# Reading a Strand-and-Pocket Interface, One Edit at a Time

How does a small protein hold on to a surface that is part exposed strand, part greasy patch and part charged rim? Strands offer backbone hydrogen bonds to almost any sequence that lies flat against them. The greasy patch asks for nonpolar side chains of the right size, and the rim rewards opposite charge. A binder here has to meet all three demands with one short stretch of chain.

The target is an Asp23/Gls24 family envelope stress response protein from Bacillota; the sequence may be one domain of it. The binder is a 65-residue minibinder.

Target sequence: MPNKIISKDGTITITKDVIADIAGAATIECYGIVGMATQTLQDSLFQLIGTESLNKGISVKTKDDKISIDLYILVSYGTKISVVAQNIIENVRYKVEKLTGVGIEKINVIVQGVRTID

Starting binder sequence: GNELPFTIIFNEDIDEEEILEQFLESLREPKSSEDHKELLKAFTSSMDEELAEEFKEAYEEFLKQ

The predicted pose of the binder on its target:
Amino acid sequence: MPNKIISKDGTITITKDVIADIAGAATIECYGIVGMATQTLQDSLFQLIGTESLNKGISVKTKDDKISIDLYILVSYGTKISVVAQNIIENVRYKVEKLTGVGIEKINVIVQGVRTID
Amino acid sequence: GNELPFTIIFNEDIDEEEILEQFLESLREPKSSEDHKELLKAFTSSMDEELAEEFKEAYEEFLKQ
């Protein structure tokens, strides 16, 4: 079910795809991330610039006019994993709430692994 | 290889104790002894010395299961 923004002119519906696009962009701009991960690490991890592949690592769920966002990521070796995750949460909440006005109940960052440099 | 798989879930309310619990839970998946050591190193390299030692001790206890 899409999320809603209520204004004096009625109800504006923000689709899950729009929210996922905003969340994905906010995630990949954070330092220390290799990119979005697929739903499992057994799948091939391809990052297709300018495609919908970023959305494959993002789950948006709606409940009671609020949304929850799950972000599946792969981080760089040697990064401060907990710091990277918290920075992502902060930036995603900021960008999604700022651009859409939709209330976020929770954001989960699911770290699926660390990519080595070699 | 290219990737060291694990699963840790972070949210706005997570604390160090929850991170440790999830790290230990991720070790239940079959991995080589070398992969376990690389995971421990990857996590502890971002921690202060006291927390890193706590993780190392918990890891060694988990191996005794």

Structures and outcomes alike are computed, not measured: a model predicts each interface and estimates how binding shifts. Whether any of these designs really binds is unknown.

In the starting model, binder residues 1 to 12 do most of the work. Their backbone pairs with target strand residues V109, V111, Q112 and V114, and with T116 just beyond. Binder F6 and F10 cover target I81 and V111, while binder E3 and E12 form salt bridges with target R115 and R93. Farther along, binder F43 and S46 touch target I81 and K80.

All edits are to the binder. Each candidate is compared with the baseline, the best design so far, and replaces it only if predicted to be better.

## 1. F6E

Binder F6 packs on target I81, V111, G113 and V114, and its backbone pairs with target Q112. The edit swaps the aromatic ring for a shorter, negatively charged side chain.

After F6E, how well does this binder bind?

Result: Probably far less well than before, by prediction. The model finds no placement it trusts for E6, so there are no new contacts to read. A likely reason is that a charged group is poorly suited to a nonpolar patch. The baseline stays.

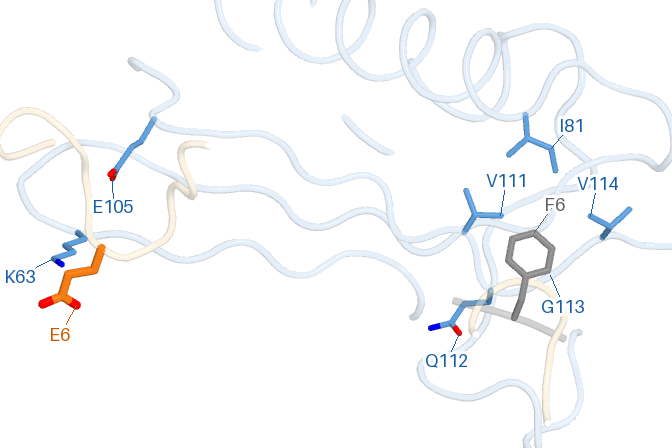
Close-up of F6E laid onto the earlier design's pose, with the old side chain gray, the new one orange and target residues blue, including I81, V111, G113 and V114. Throughout, dashed lines are the polar contacts of just the one model drawn; the discussion ignores those that don't recur across predictions.

## 2. P5H + F6L

Binder P5 only grazes target Q112 and G113. Its neighbor F6 fills the patch around target I81, V111, G113 and V114. This candidate puts histidine at 5 and a smaller nonpolar side chain at 6.

In a hypothetical where the baseline acquires P5H + F6L, which direction would binding move?

Result: Probably nowhere; the prediction stays flat. H5 grazes the same target residues. L6 keeps the backbone pairing with target Q112 but packs only on G113, and binder E3 loses its packing on target L74. Binder A42 picks up target Y77, which may offset part of the loss. The baseline stays.

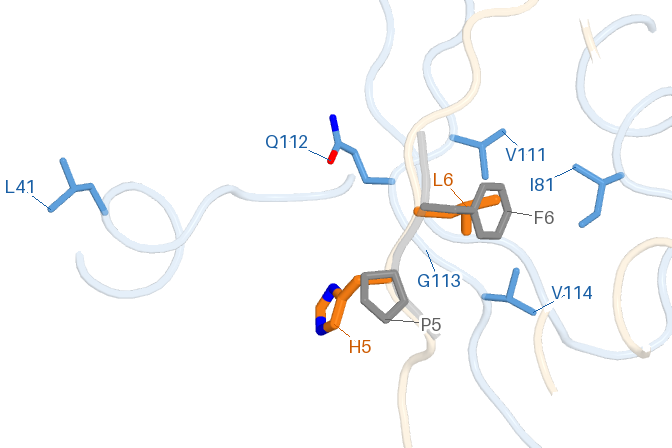
Close-up of P5H and F6L with target residues I81, V111, Q112, G113 and V114 among those drawn.

## 3. N2S + S46E

Binder N2 holds target T116 through backbone hydrogen bonds. Binder S46 sits in a loop against target K80. One edit shortens a polar side chain; the other adds a negative charge near a lysine.

What does N2S + S46E do to the strength of the complex?

Result: Nothing notable is predicted. S2 keeps the backbone bonds to target T116, as expected when the backbone does the holding. E46 packs on target T79 and K80, but no salt bridge appears in the model. The baseline stays.

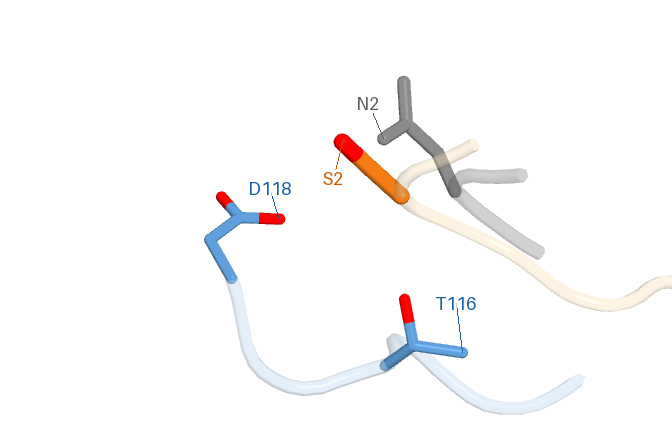
Close-up of N2S with target residues T116 and D118.

## 4. F6M + I8M + F10T

Binder F6 covers target I81, V111, G113 and V114. Binder F10 covers target I81, S82, A85 and V111. Binder I8 contributes backbone pairing with target V111. The candidate removes both aromatic rings and puts a small, partly polar threonine at 10.

After F6M + I8M + F10T, how well does this binder bind?

Result: Probably far less well than before, by prediction. None of the three new residues has a placement the model trusts. Losing two large nonpolar side chains at once may leave the patch poorly filled, but the edits cannot be judged separately. The baseline stays.

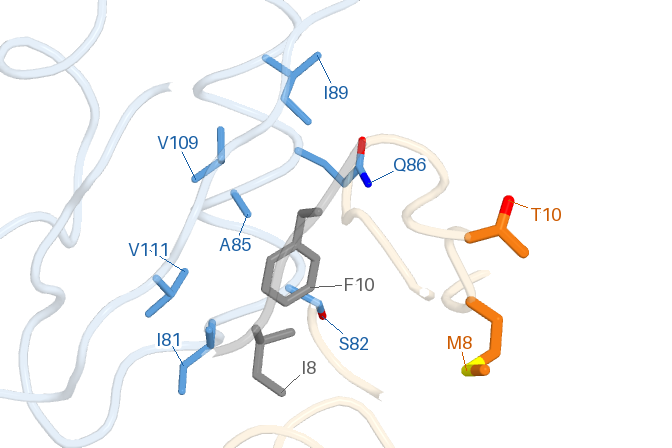
Close-up of I8M and F10T laid onto the earlier design's pose, with target residues I81, S82, A85, V109 and V111 among those drawn.

## 5. E3I

Binder E3 packs on target L74 and R115 and forms a salt bridge with R115. Isoleucine can keep the packing but not the charge pairing.

In a hypothetical where the baseline acquires E3I, which direction would binding move?

Result: Upward, most likely, according to the prediction. I3 still packs on target L74 and R115, without the salt bridge. Binder A42 now reaches target Y77, and the side chain of binder S46 bonds to the backbone of target K80. A nonpolar side chain probably suits L74 better than a charged one. E3I joins the baseline.

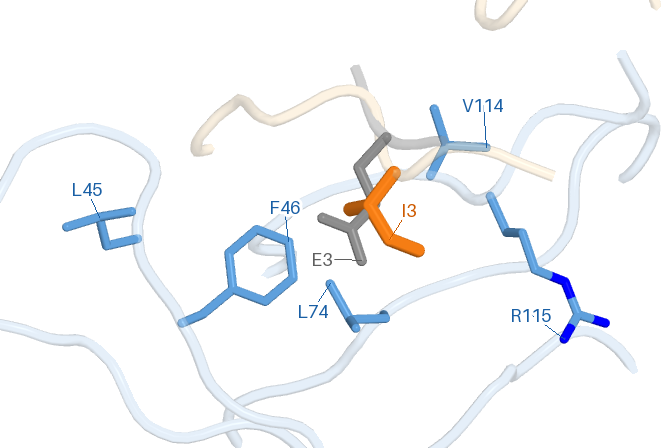
Close-up of E3I with target residues L45, F46, L74, V114 and R115.

## 6. A42V

Binder A42, on the second helix, packs on target Y77. Valine is slightly larger and still nonpolar.

What does A42V do to the strength of the complex?

Result: Nothing notable is predicted. V42 keeps target Y77 and adds V114, but binder S46 loses its hydrogen bond to the backbone of target K80. A little extra nonpolar contact may simply be balanced by that loss. The baseline stays.

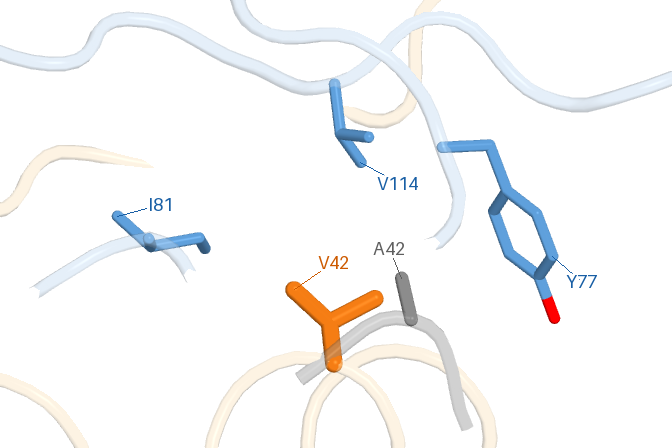
Close-up of A42V with target residues Y77, I81 and V114.

## 7. I8L + F10L + S46G

Binder I8 pairs its backbone with target V111. Binder F10 packs on target I81, S82, A85 and V111 and pairs with V109. Binder S46 packs on target G78, T79 and K80, and its side chain bonds to the backbone of T79 and K80. The candidate reshapes two nonpolar positions and strips the side chain from the third.

After I8L + F10L + S46G, how well does this binder bind?

Result: Probably better than before, by prediction. Both leucines keep their backbone pairing. L8 gains packing on target I81, and L10 holds I81 and A85. G46 gives up most of its contact, while neighboring S45 packs on target G78 and bonds to its backbone. Leucine may fit among these nonpolar residues more easily than a bulky ring, though the three edits share the credit. All three join the baseline.

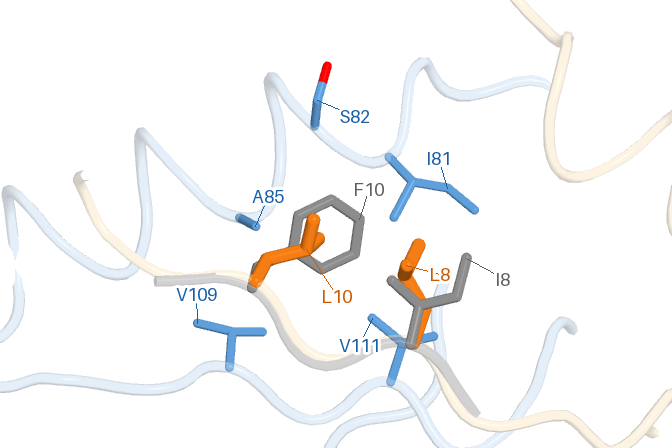
Close-up of I8L and F10L with target residues I81, S82, A85, V109 and V111.

## 8. L4E + E38Y

Binder L4 pairs its backbone with target V114 and packs its side chain there too. Binder E38, on the second helix, just grazes target Y77. This candidate adds a charge at the strand and an aromatic ring on the helix.

In a hypothetical where the baseline acquires L4E + E38Y, which direction would binding move?

Result: Downward, most likely, and by a wide margin in the prediction. E4 keeps the backbone pairing but loses its packing on target V114. Y38 gains target Y77 and V114, which does not rescue the design. A charge beside V114 is a plausible cause, but the pair is not separated. The baseline stays.

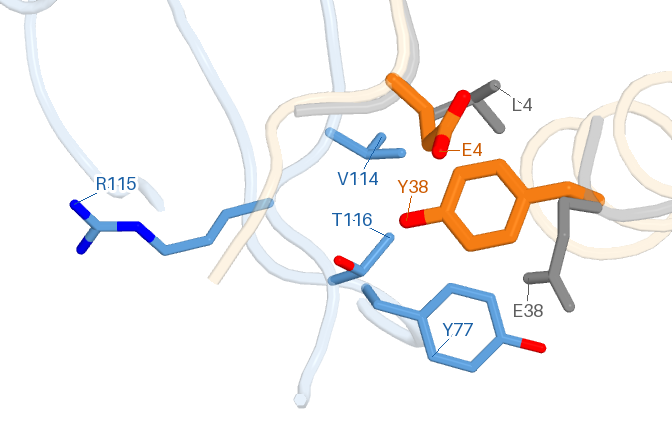
Close-up of L4E and E38Y with target residues Y77, V114, R115 and T116.

## 9. F6E + E12Y

Binder F6 again covers target I81, V111, G113 and V114. Binder E12 packs on target I89 and forms a salt bridge with R93. One edit adds a negative charge and the other removes one.

What does F6E + E12Y do to the strength of the complex?

Result: It is predicted to weaken it severely. Neither new residue has a trusted placement. F6E alone gave a similarly large predicted loss on the first baseline, so charge in the nonpolar patch may be enough to explain this one; E12Y remains unjudged. The baseline stays.

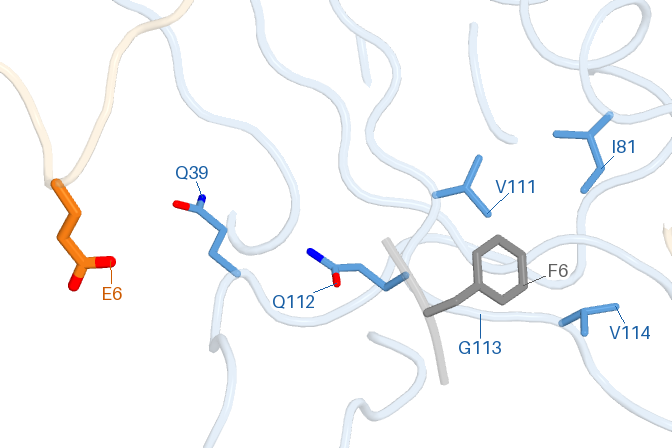
Close-up of F6E laid onto the earlier design's pose, with target residues I81, V111, Q112, G113 and V114 among those drawn.

## 10. N2P + D13E

Binder N2 holds target T116 through its backbone. Binder D13 has no steady contact with the target. Proline brings a compact nonpolar ring, and glutamate extends the reach of an existing negative charge.

After N2P + D13E, how well does this binder bind?

Result: Probably better than before, by prediction. P2 keeps the backbone bonds to target T116 and adds packing on D118. E13 forms a salt bridge with target K106, plausibly because its longer side chain can reach that positive charge. The two edits share the credit, and both join the baseline.

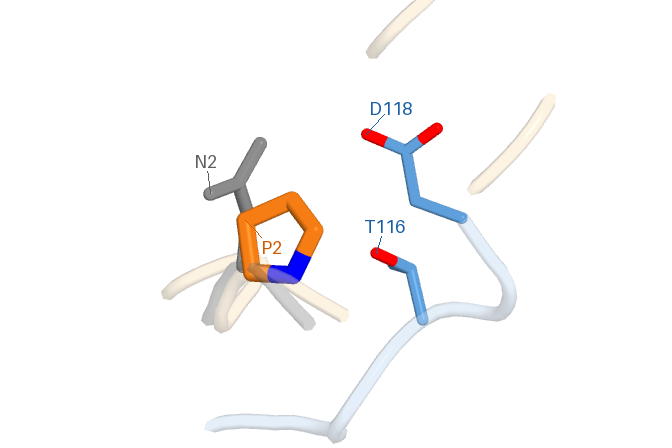
Close-up of N2P with target residues T116 and D118.

## 11. L4I + T7Y + L10I

Binder L4 packs on target V114, T7 hydrogen-bonds to target Q112, and L10 packs on target I81 and A85. The two isoleucines keep size and polarity nearly constant; tyrosine is a much larger change.

In a hypothetical where the baseline acquires L4I + T7Y + L10I, which direction would binding move?

Result: Downward, most likely, and far down in the prediction. I10 keeps the contacts of L10. I4 keeps its backbone pairing but packs on target T116 instead of V114. Y7 trades its bond to Q112 for packing on I110. The bulky tyrosine is one suspect, but the contacts do not settle which edit does the damage. The baseline stays.

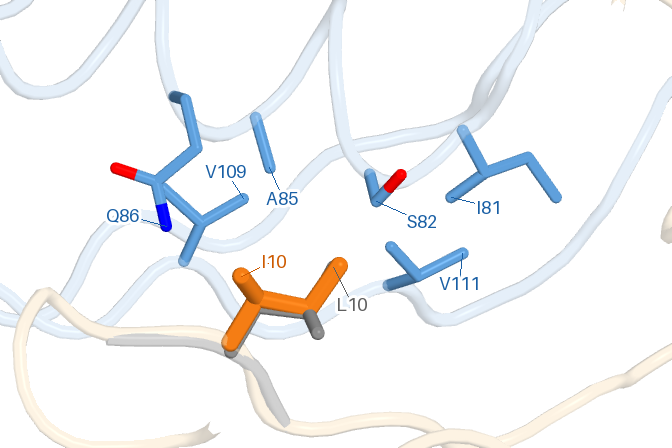
Close-up of L10I with target residues I81, S82, A85, Q86, V109 and V111.

## 12. L4F + P5V + F6W

Binder L4 packs on target V114, P5 grazes Q112 and G113, and F6 covers I81, V111, G113 and V114. All three replacements are nonpolar or aromatic, and two are larger than what they replace.

What does L4F + P5V + F6W do to the strength of the complex?

Result: It is predicted to weaken it severely. F4 keeps only its backbone pairing, V5 packs on target F46, and W6 holds I81, V111 and V114 but not G113. Binder I3 loses its packing on target G113 and V114. Crowding from the added bulk is a reasonable guess, with no way yet to assign blame. The baseline stays.

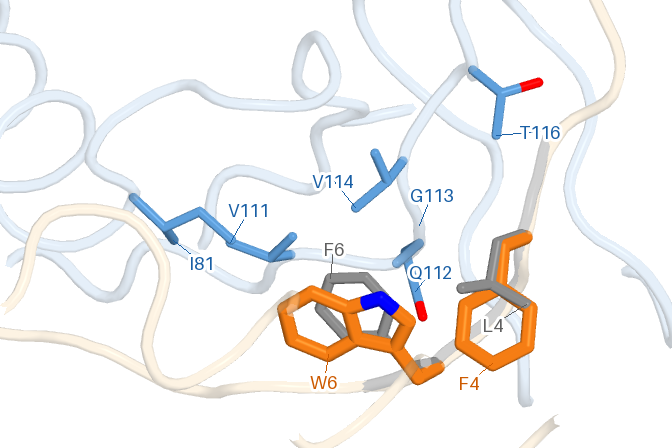
Close-up of L4F and F6W with target residues I81, V111, Q112, G113, V114 and T116.

## 13. F6L + E12D + E38R

Binder F6 fills the nonpolar patch, E12 pairs with target R93 and packs on I89, and E38 grazes target Y77. The edits shrink one side chain, shorten another and reverse a charge.

After F6L + E12D + E38R, how well does this binder bind?

Result: Probably about as well as before, by prediction. L6 packs on target V114 and keeps its backbone pairing. D12 loses the salt bridge and merely grazes R93, as its shorter side chain might suggest. R38 packs on target T116, and binder L8 gains V111. These gains may cover the losses. The baseline stays.

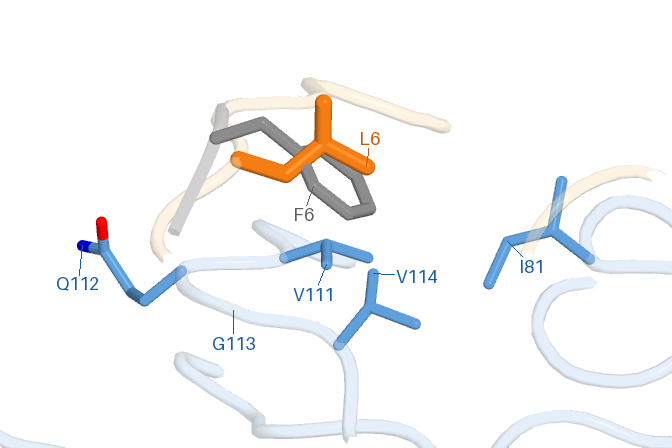
Close-up of F6L with target residues I81, V111, Q112, G113 and V114.

## 14. F6W

Here tryptophan stands alone at position 6, where binder F6 packs on target I81, V111, G113 and V114 and pairs with Q112.

In a hypothetical where the baseline acquires F6W, which direction would binding move?

Result: Downward, most likely, and by a wide margin in the prediction. W6 keeps most of the packing and the backbone pairing, losing only its packing on target G113. The contacts alone hardly explain so large a drop; tryptophan's extra size may be more than the site accommodates. The baseline stays.

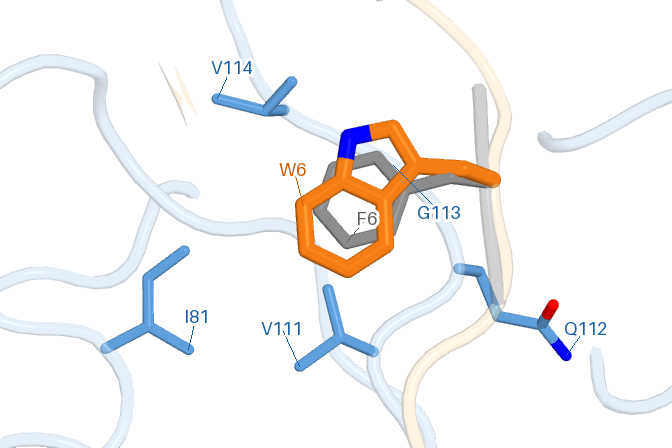
Close-up of F6W with target residues I81, V111, Q112, G113 and V114.

## 15. P5A

Binder P5 lies between two well-anchored neighbors and only grazes target Q112 and G113. Alanine is smaller and lacks the ring.

What does P5A do to the strength of the complex?

Result: It is predicted to weaken it severely. A5 still grazes Q112 and G113, but contacts slip nearby: P2 leaves target D118, I3 leaves G113 and F6 leaves I81. Binder E16 gains a salt bridge with target K80 without making up the difference. Position 5's own contacts do not explain the size of the loss. The baseline stays.

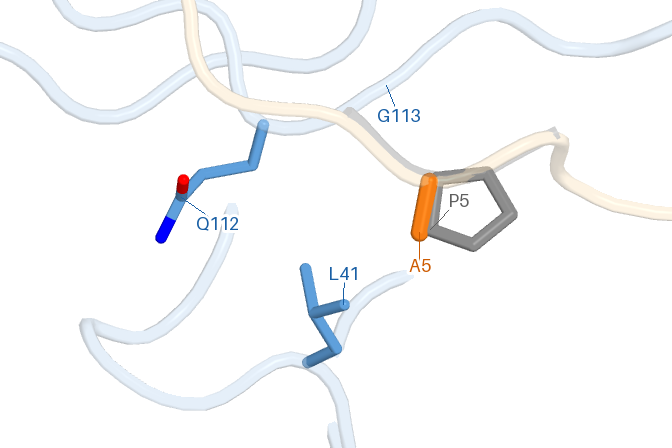
Close-up of P5A with target residues L41, Q112 and G113.

## 16. P2H + E12P + A42V

Binder P2 bonds to target T116 through its backbone and packs on D118. E12 pairs with target R93, and A42 grazes T79, I81 and V114. The candidate enlarges position 2, removes the charge at 12 and slightly enlarges 42.

After P2H + E12P + A42V, how well does this binder bind?

Result: Probably far less well than before, by prediction. The model trusts no placement for any of the three. Losing the negative charge opposite R93 may contribute, but the edits are not separated. The baseline stays.

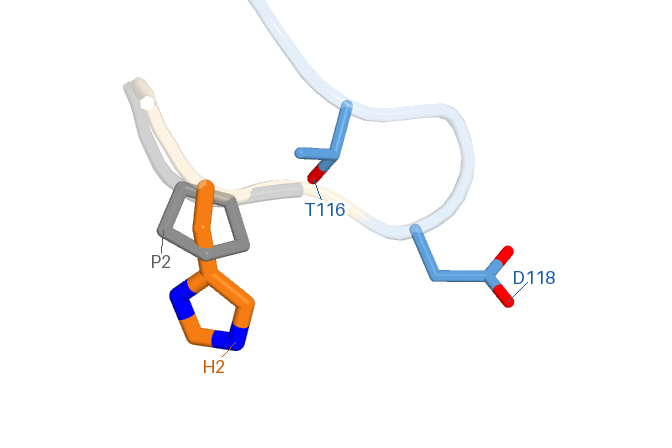
Close-up of P2H with target residues T116 and D118.

## 17. P2L

Binder P2 keeps its backbone on target T116 and its ring against D118. Leucine is also nonpolar, but larger and without the ring.

In a hypothetical where the baseline acquires P2L, which direction would binding move?

Result: Downward, most likely, and far down in the prediction. L2 keeps the backbone bonds to T116 but loses D118, and neighboring I3 loses its packing on target G113 and V114. Leucine's greater bulk may disturb this end of the strand. The baseline stays.

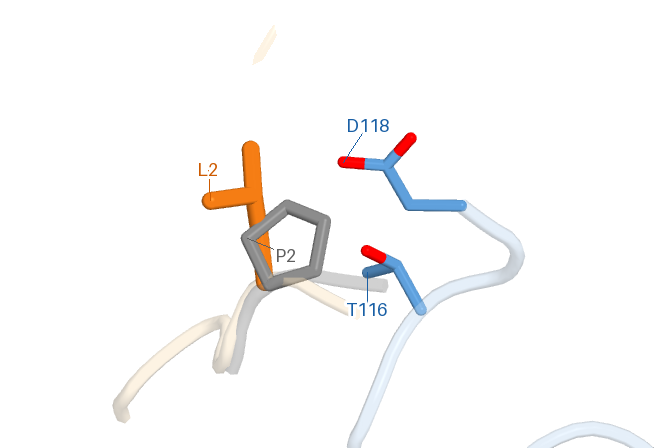
Close-up of P2L with target residues T116 and D118.

## The best design

The best design is the baseline set by candidate 10. It carries E3I, I8L, F10L, S46G, N2P and D13E, and is predicted to bind far better than the start.

Final binder sequence: GPILPFTLILNEEIDEEEILEQFLESLREPKSSEDHKELLKAFTSGMDEELAEEFKEAYEEFLKQ

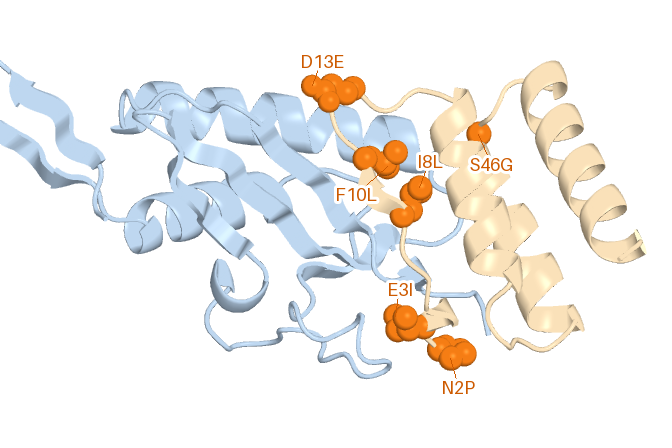
The whole final complex, with the target pale blue, the binder pale orange and the side chains that differ from the start shown as orange spheres.

## What this target wants from a binder

The predictions favor a strand-like segment whose backbone pairs with target V109, V111, Q112, V114 and T116. That pairing is not sufficient: several candidates keep it and still fall far.

Position 6 faces the nonpolar patch of target I81, V111, G113 and V114. Phenylalanine suits it, and leucine holds level in two combinations. Avoid glutamate and tryptophan, each predicted to be far worse on its own.

Position 3 favors isoleucine over glutamate, even at the cost of a salt bridge with target R115. At position 4, keep leucine against target V114; its replacements all appear in failing combinations, so the evidence is suggestive only. Leucines at 8 and 10 belong to an improving trio, near target I81 and A85.

Position 2 favors something compact next to target T116 and D118. Proline arrives in an improving pair, serine is tolerated in a pair, and leucine alone is strongly disfavored. Keep proline at 5 rather than alanine, although histidine passes in one combination.

At the charged rim, glutamates at 12 and 13 can meet target R93 and K106. The first salt bridge may be dispensable, since aspartate at 12 holds level in company; the second comes with proline at 2, so its own value is unproven. Positions 42 and 46 look more forgiving, and offer less to gain.